Target, a deoxynucleoside kinase domain-containing protein from Micrococcales: MGAGATTVSNVILRRWDADPLLEDQIETNNPFFKDAQTDPERWAFSSQAHFLAASVERHARLRALLETTETDFVVEDRTPFEHHGAYVLSAYRLGHLSEREYELLTKLAREIEKQYLIPDLLVYREMTDEQLVERVLTRGRDGESADHGRLSSIHEAFEAFADKWDRSPLTRVPADLDVLDPDGEETLVHSLSTVLGSPKR

Starting binder, a nanobody: EVQLVESGGGLVQAGGSLGLSCSASGLTFSLYVMGWYRQAPGKQREFVARILGIRFTKYADTVKGRFTISRDNAKNTVYLQMNSLKPEDTAVYYCSSLRPGEPEYWGQGTLVTVSS

Predicted starting complex, target first:
Amino acid sequence: MGAGATTVSNVILRRWDADPLLEDQIETNNPFFKDAQTDPERWAFSSQAHFLAASVERHARLRALLETTETDFVVEDRTPFEHHGAYVLSAYRLGHLSEREYELLTKLAREIEKQYLIPDLLVYREMTDEQLVERVLTRGRDGESADHGRLSSIHEAFEAFADKWDRSPLTRVPADLDVLDPDGEETLVHSLSTVLGSPKR
Amino acid sequence: EVQLVESGGGLVQAGGSLGLSCSASGLTFSLYVMGWYRQAPGKQREFVARILGIRFTKYADTVKGRFTISRDNAKNTVYLQMNSLKPEDTAVYYCSSLRPGEPEYWGQGTLVTVSS
Repeated sequence: MGAGATTVSNVILRRWDADPLLEDQIETNNPFFKDAQTDPERWAFSSQAHFLAASVERHARLRALLETTETDFVVEDRTPFEHHGAYVLSAYRLGHLSEREYELLTKLAREIEKQYLIPDLLVYREMTDEQLVERVLTRGRDGESADHGRLSSIHEAFEAFADKWDRSPLTRVPADLDVLDPDGEETLVHSLSTVLGSPKR
Repeated sequence: EVQLVESGGGLVQAGGSLGLSCSASGLTFSLYVMGWYRQAPGKQREFVARILGIRFTKYADTVKGRFTISRDNAKNTVYLQMNSLKPEDTAVYYCSSLRPGEPEYWGQGTLVTVSS
């Protein structure tokens, strides 16, 4: 669901002095995720509530890491703000959440987000709907849907989240930049260097 | 339309302290990387300090430990606290703002003179 974020995060971790806070098990650790893929009207609320709670736990780990790290910064592959701003919004737009369920999750997110540190830089990897579908299919995650309608809805919600983001600087990585290609990696590094400073490597 | 206005420059004795500020208008301040540069007579403009977001700061080696950059997004203002000043710190100090994908904006500068 965080399309392309891991690849960009790995470039930053290789090229700059940074510690990771990566969450590649968030779907696996959500007991409602698979159920929400097959019966979303029944399980989307529970799944989204679990993701919000997991974000609180992850943020506590972020705070602990920031207290002990000796690196220049910490790289997260997800922001806690995207759970409500993109995933909950998408589920609501798809009709998987009732109005009251959406309002409750919005209230919870608003209160929880008051406690969060605002990221110093948000790096948003753009993707087309076609690229997102292709990555889901090649990735083969258990229980993950390749439904174009759902993927298009979440993609639109992420674009809206990025467009509305006004809490800190945001840089966009274009959908057509192949970050796995060495020339594409150097293009990304050059772009990020204007805000992060010269890479270490 | 974007305007950056520095203030706080002046004459100070070596070993002293001086605080600079830069007020920004015509932009959504929180979206910008804010920075300070300086230019001594006959020299190229050089990087002094930069702040990304609220917490991520970078400093030139020549000022590290003596200068502190900070920002107040509610006041659209970035600050440079300069301590333990040396005659070598004499320069015109410029405020800058940068948003990825946009040109960098610059203030008019404020003169800092450090006497021995």

The site on the target combines loop residues D72, L117–L121, W165–P169 and G197, strand residues F73, L170 and T171, and the helical stretch S193–L196. Numbering is sequential along each chain, not by an antibody scheme. All structures and binding effects here are computed, not measured, and may be mistaken. Each step mutates the working design, the best binder so far.

What happens with S30L in CDR1 and P100T in CDR3?

Prediction: The modelled interface deteriorates sharply, and no reliable pose emerges. The binder's S30 had hydrogen-bonded to the backbone of target D166 and rested against R167, while its P100 lay on target T171 and V195. Leucine lacks serine's hydroxyl and threonine lacks proline's rigid ring, so either mutation could be responsible.

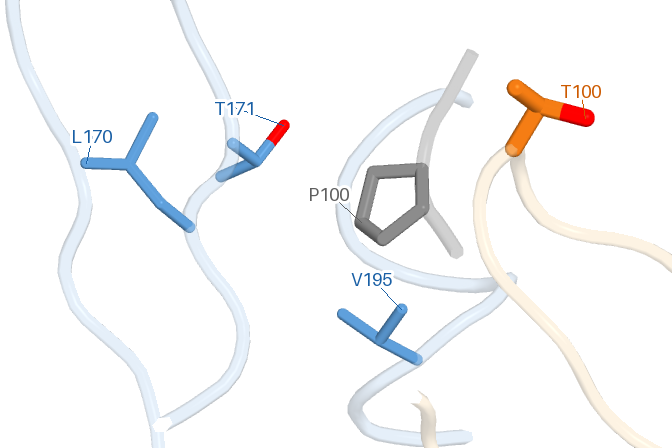
P100T overlaid on the earlier pose near target L170, T171 and V195, with the old side chain gray, the new one orange and target residues blue. Only one of the repeated predictions is pictured each time, with dashes for its possible hydrogen bonds; some don't hold up in repeat predictions, and the text doesn't count them.

How does Y32S in CDR1 compare?

Prediction: It is level by the score and is not kept. Tyrosine and serine both merely graze target P169, suggesting that the aromatic ring contributes little. Elsewhere, binder P100 gains packing on target P169 and L170, while binder R55 loses its contacts with target L117 and I118.

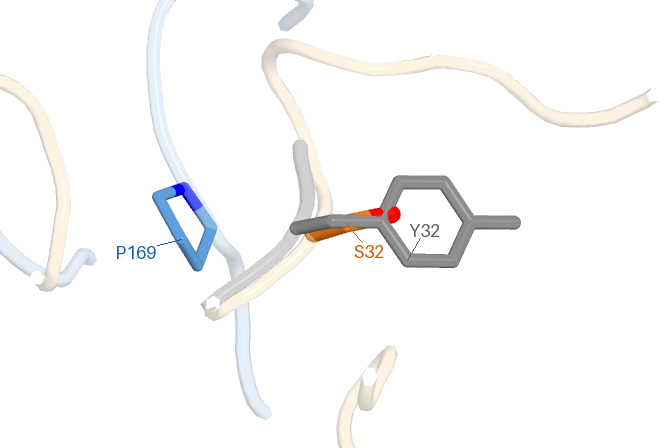
Y32S beside target P169.

What does R55K in CDR2 do?

Prediction: The variant is inferior by the score, and its pose is uncertain. The binder's R55 had packed on target L117 and D120, hydrogen-bonded to the I118 backbone, and held D120 through both a salt bridge and its own backbone. Lysine keeps the charge but probably cannot bridge these partners as arginine's broad guanidinium group does.

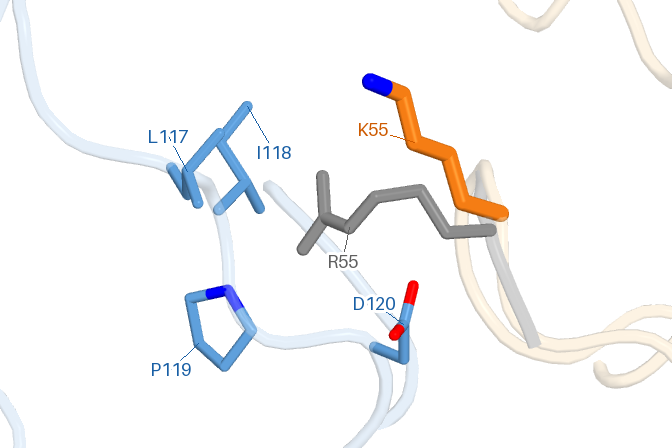
R55K beside target L117, I118, P119 and D120.

What follows from two histidines in CDR1, S30H and Y32H?

Prediction: The modelled interface holds steady, and the starting sequence stays. H30 preserves the hydrogen bond to the target's D166 backbone but no longer packs on R167, and H32 only skims P169. Binder L31 picks up target S168, while binder R55 loses hydrogen bonds to target I118 and D120. Position 30 seems to accept another hydrogen-bonding side chain.

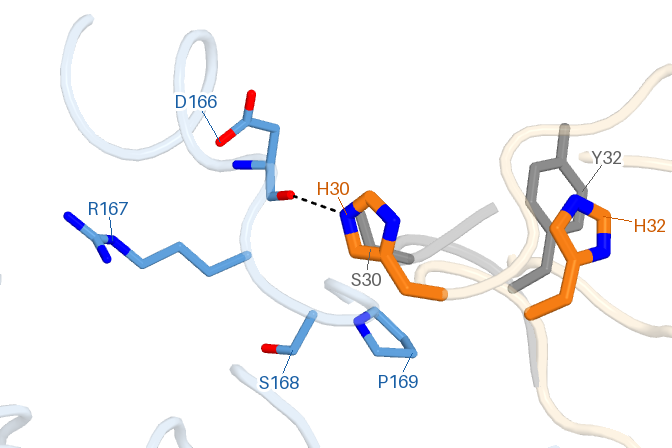
S30H and Y32H near target D166, R167, S168 and P169.

How does the binder fare with L31T in CDR1 and I54Q in CDR2?

Prediction: The modelled interface improves greatly, and this becomes the working design. Where L31 touched target D166, T31 touches both D166 and S168. Q54 retains the hydrogen bond from its own backbone to target D120. Both mutations replace a hydrophobic side chain with a polar one, which may suit these aspartate-bearing loops. The small change in contacts does not explain so large a gain, and neither mutation can be credited alone.

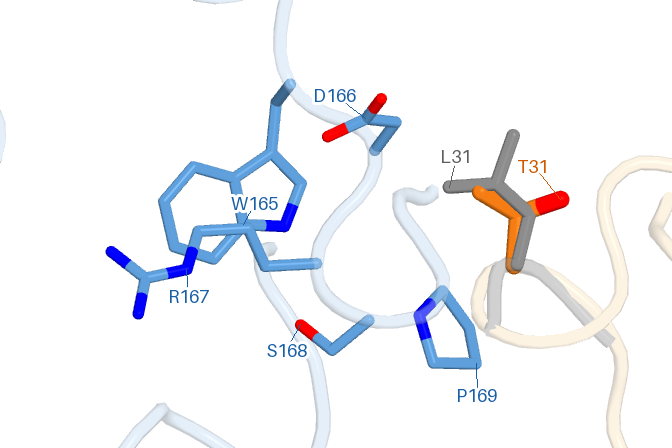
L31T beside target W165, D166, R167, S168 and P169.

What is the effect of P103E in CDR3?

Prediction: The score hardly moves, so P103 stays. Neither proline nor glutamate makes a lasting contact with the target, leaving the new charge without an evident partner. Binder V33 and P100 gain packing on target P169, and P100 on L170 too, with no clear benefit.

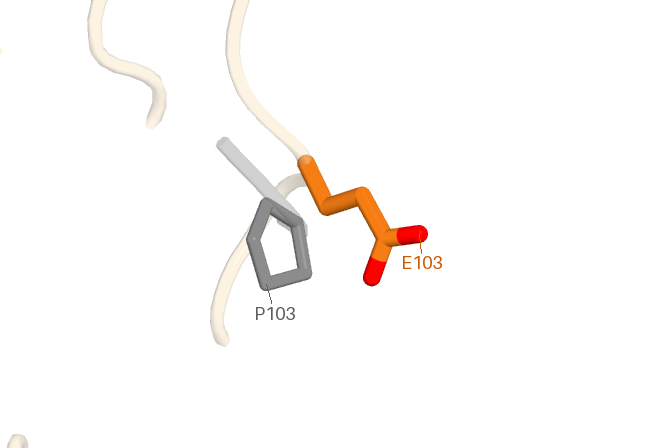
P103E, with no target residue near enough to draw.

What about R50Y in CDR2 together with L98R in CDR3?

Prediction: This pair is inferior by the score. R50 had only brushed target V195, L196 and G197, whereas Y50 hydrogen-bonds to the backbone of all three. R98 trades leucine's packing on target T194 for a hydrogen bond to that residue's backbone. The contacts do not explain the decline, though polar groups must shed water to form such bonds, which can cancel their benefit.

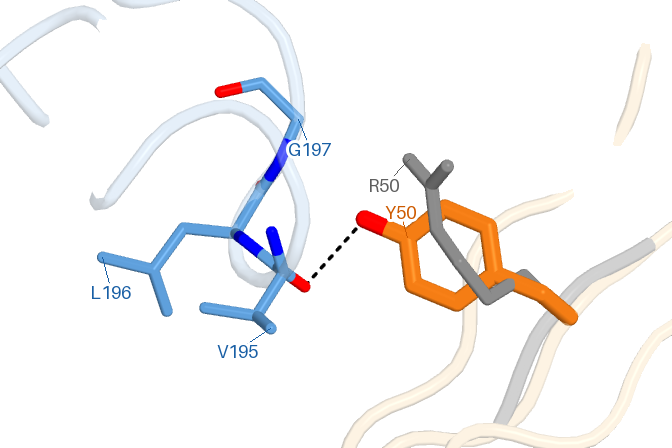
R50Y beside target V195, L196 and G197.

Where do Y32H in CDR1 and L98V in CDR3 leave the design?

Prediction: The modelled interface is essentially unchanged, and neither mutation is carried forward. H32 again grazes target P169, and the shorter V98 loses steady contact with target T194. Binder V33 gains target P169, and binder P100 gains P169 and L170. The T194 contact therefore looks dispensable, unless those gains mask its loss.

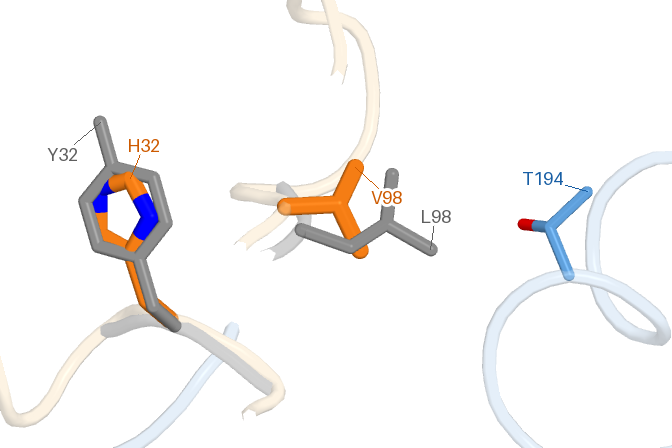
Y32H and L98V, with target T194.

What comes of V33L in CDR1 with P100S in CDR3?

Prediction: By the score the variant is far inferior, with no dependable pose. Binder V33 and P100 had both packed on target V195. A longer leucine may crowd that spot, while serine gives up proline's nonpolar ring and may loosen the loop. Both replacements of P100 so far accompany large losses, but each came with another mutation.

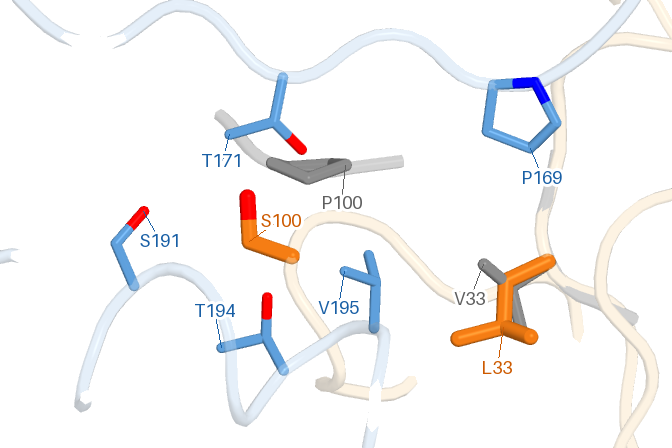
V33L and P100S overlaid on the earlier pose near target P169, T171, S191, T194 and V195.

How do T28G in CDR1 and L52F in CDR2 play out?

Prediction: A steep deterioration of the modelled interface follows, and the binder cannot be placed with confidence. Its T28 had hardly reached target D166, but its L52 nestled among target D120, L121, P169 and V195. A phenyl ring may be too bulky there, although glycine could also make CDR1 more flexible.

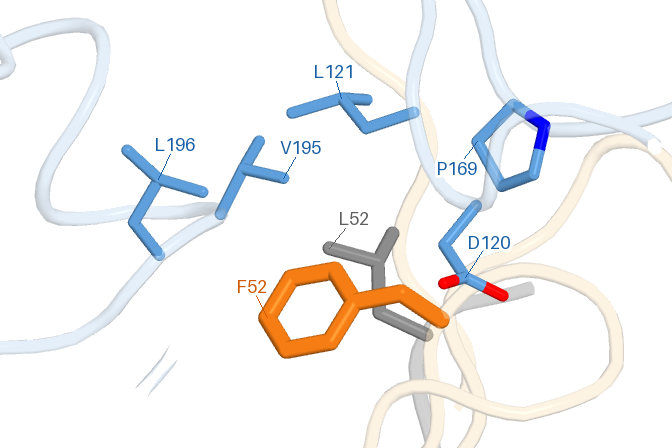
L52F among target D120, L121, P169, V195 and L196.

What does K58L in CDR2 bring?

Prediction: It is superior by the score and joins T31 and Q54 in the working design. K58 formed a salt bridge with target D72 in the starting model, but by this step only grazes target L196. Leucine packs against L196, plausibly a better match for that hydrophobic side chain. Among the other binder residues, V33 gains target P169, R50 gains V195, L52 loses P169, and P100 shifts from V195 to T171.

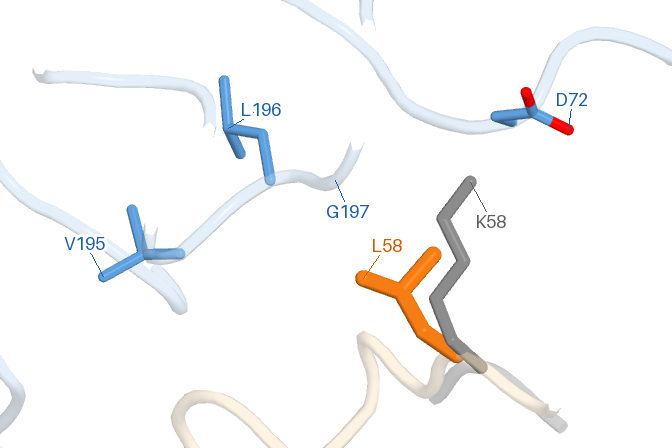
K58L near target D72, V195, L196 and G197.

What if CDR2 takes G53K and L58T?

Prediction: The modelled interface deteriorates severely, leaving no trustworthy pose. Binder G53 had sat at the fringe of target D120 and P169, where a long lysine might clash or strain the loop. Threonine is shorter and more polar than L58 and may forfeit the packing on target L196. Their effects cannot be separated.

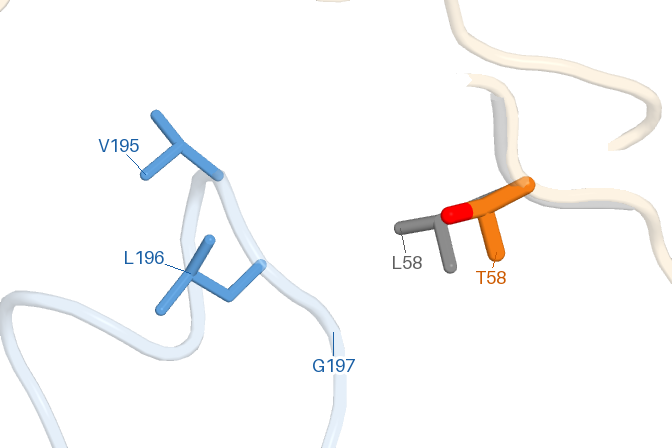
L58T overlaid on the earlier pose near target V195, L196 and G197.

How does CDR2 respond to L52F with G53S?

Prediction: The result is much inferior by the score, and the pose is unresolved. Binder L52 had packed on target D120, L121 and V195, with G53 lightly touching D120 and P169. L52F and the loss of G53 have each now appeared in another large setback. This suggests a tight fit here, though neither is tested alone.

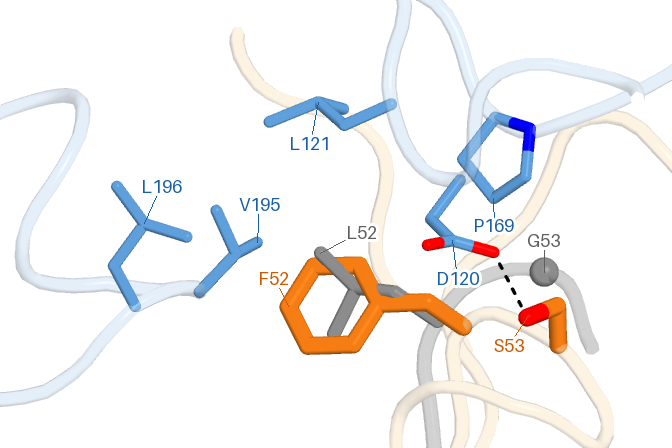
L52F and G53S near target D120, L121, P169, V195 and L196.

What does P103E in CDR3 do now that L58 is present?

Prediction: The two designs are comparable by the score, and proline remains. Position 103 still has no stable contact with the target, so it appears to lie outside the interface.

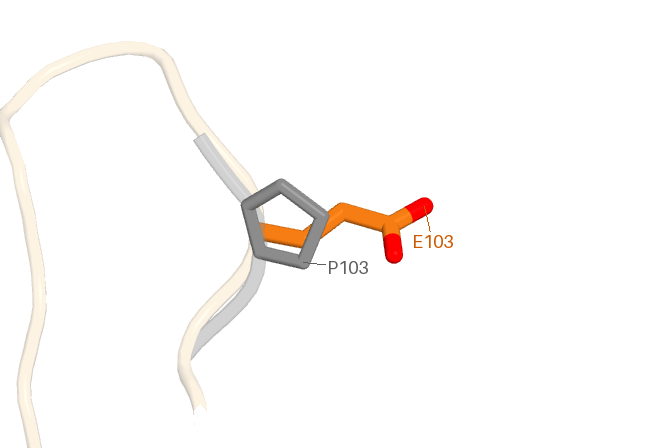
P103E, with no target residue close enough to show.

And how does L58V in CDR2 compare?

Prediction: The modelled interface deteriorates, so L58 is retained. Leucine packed on target L196, while valine only brushes V195 and L196. Binder R55 also loses its packing on target L117. Valine is hydrophobic but one carbon shorter, so reach seems to matter as well as nonpolar character.

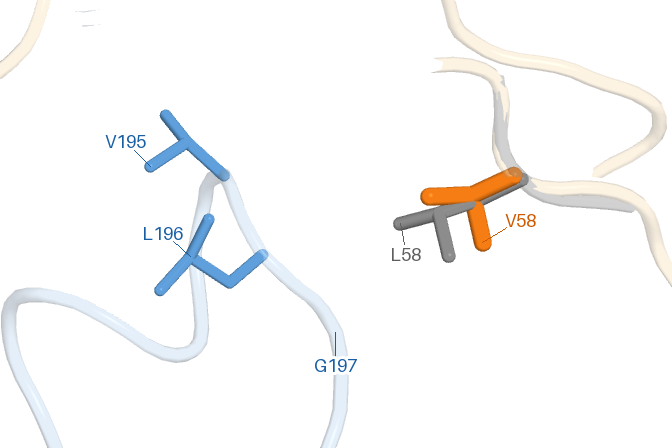
L58V beside target V195, L196 and G197.

The best design overall carries L31T, I54Q and K58L. It is far superior to the start by the score, and its predicted interface is moderately confident.

Final binder: EVQLVESGGGLVQAGGSLGLSCSASGLTFSTYVMGWYRQAPGKQREFVARILGQRFTLYADTVKGRFTISRDNAKNTVYLQMNSLKPEDTAVYYCSSLRPGEPEYWGQGTLVTVSS

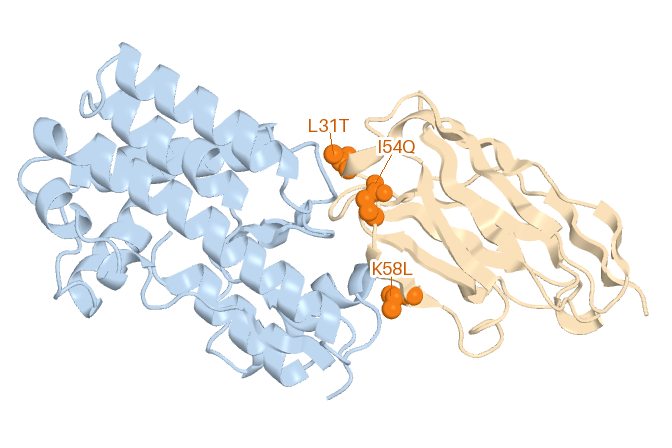
The final complex, with the target pale blue, the binder pale orange and side chains that differ from the start as orange spheres.

For this target, the predictions favor an interface centred on the binder's CDR2. Arginine at 55 engages target L117, I118 and D120, and leucine at 58 reaches target L196. Between them, the untested aromatic F56 packs on target F73, D120 and L196. Leucine at 52 fits against target D120, L121 and V195, with glycine beside it at 53.

Around this core, the models favor polar T31 and Q54 as a pair, near target D166 and D120, and accept serine or histidine at 30 to bond with the D166 backbone. The compact, nonpolar V33 and P100 cover target P169, V195 and T171. Binder positions 32 and 103 tolerate the substitutions tried.

The predictions argue most directly against lysine at 55 and against valine or lysine at 58. With less certainty, since the mutations came in pairs, they discourage added bulk at 33, 52 or 53, replacing P100, and combining Y50 with R98 despite the hydrogen bonds that pair adds.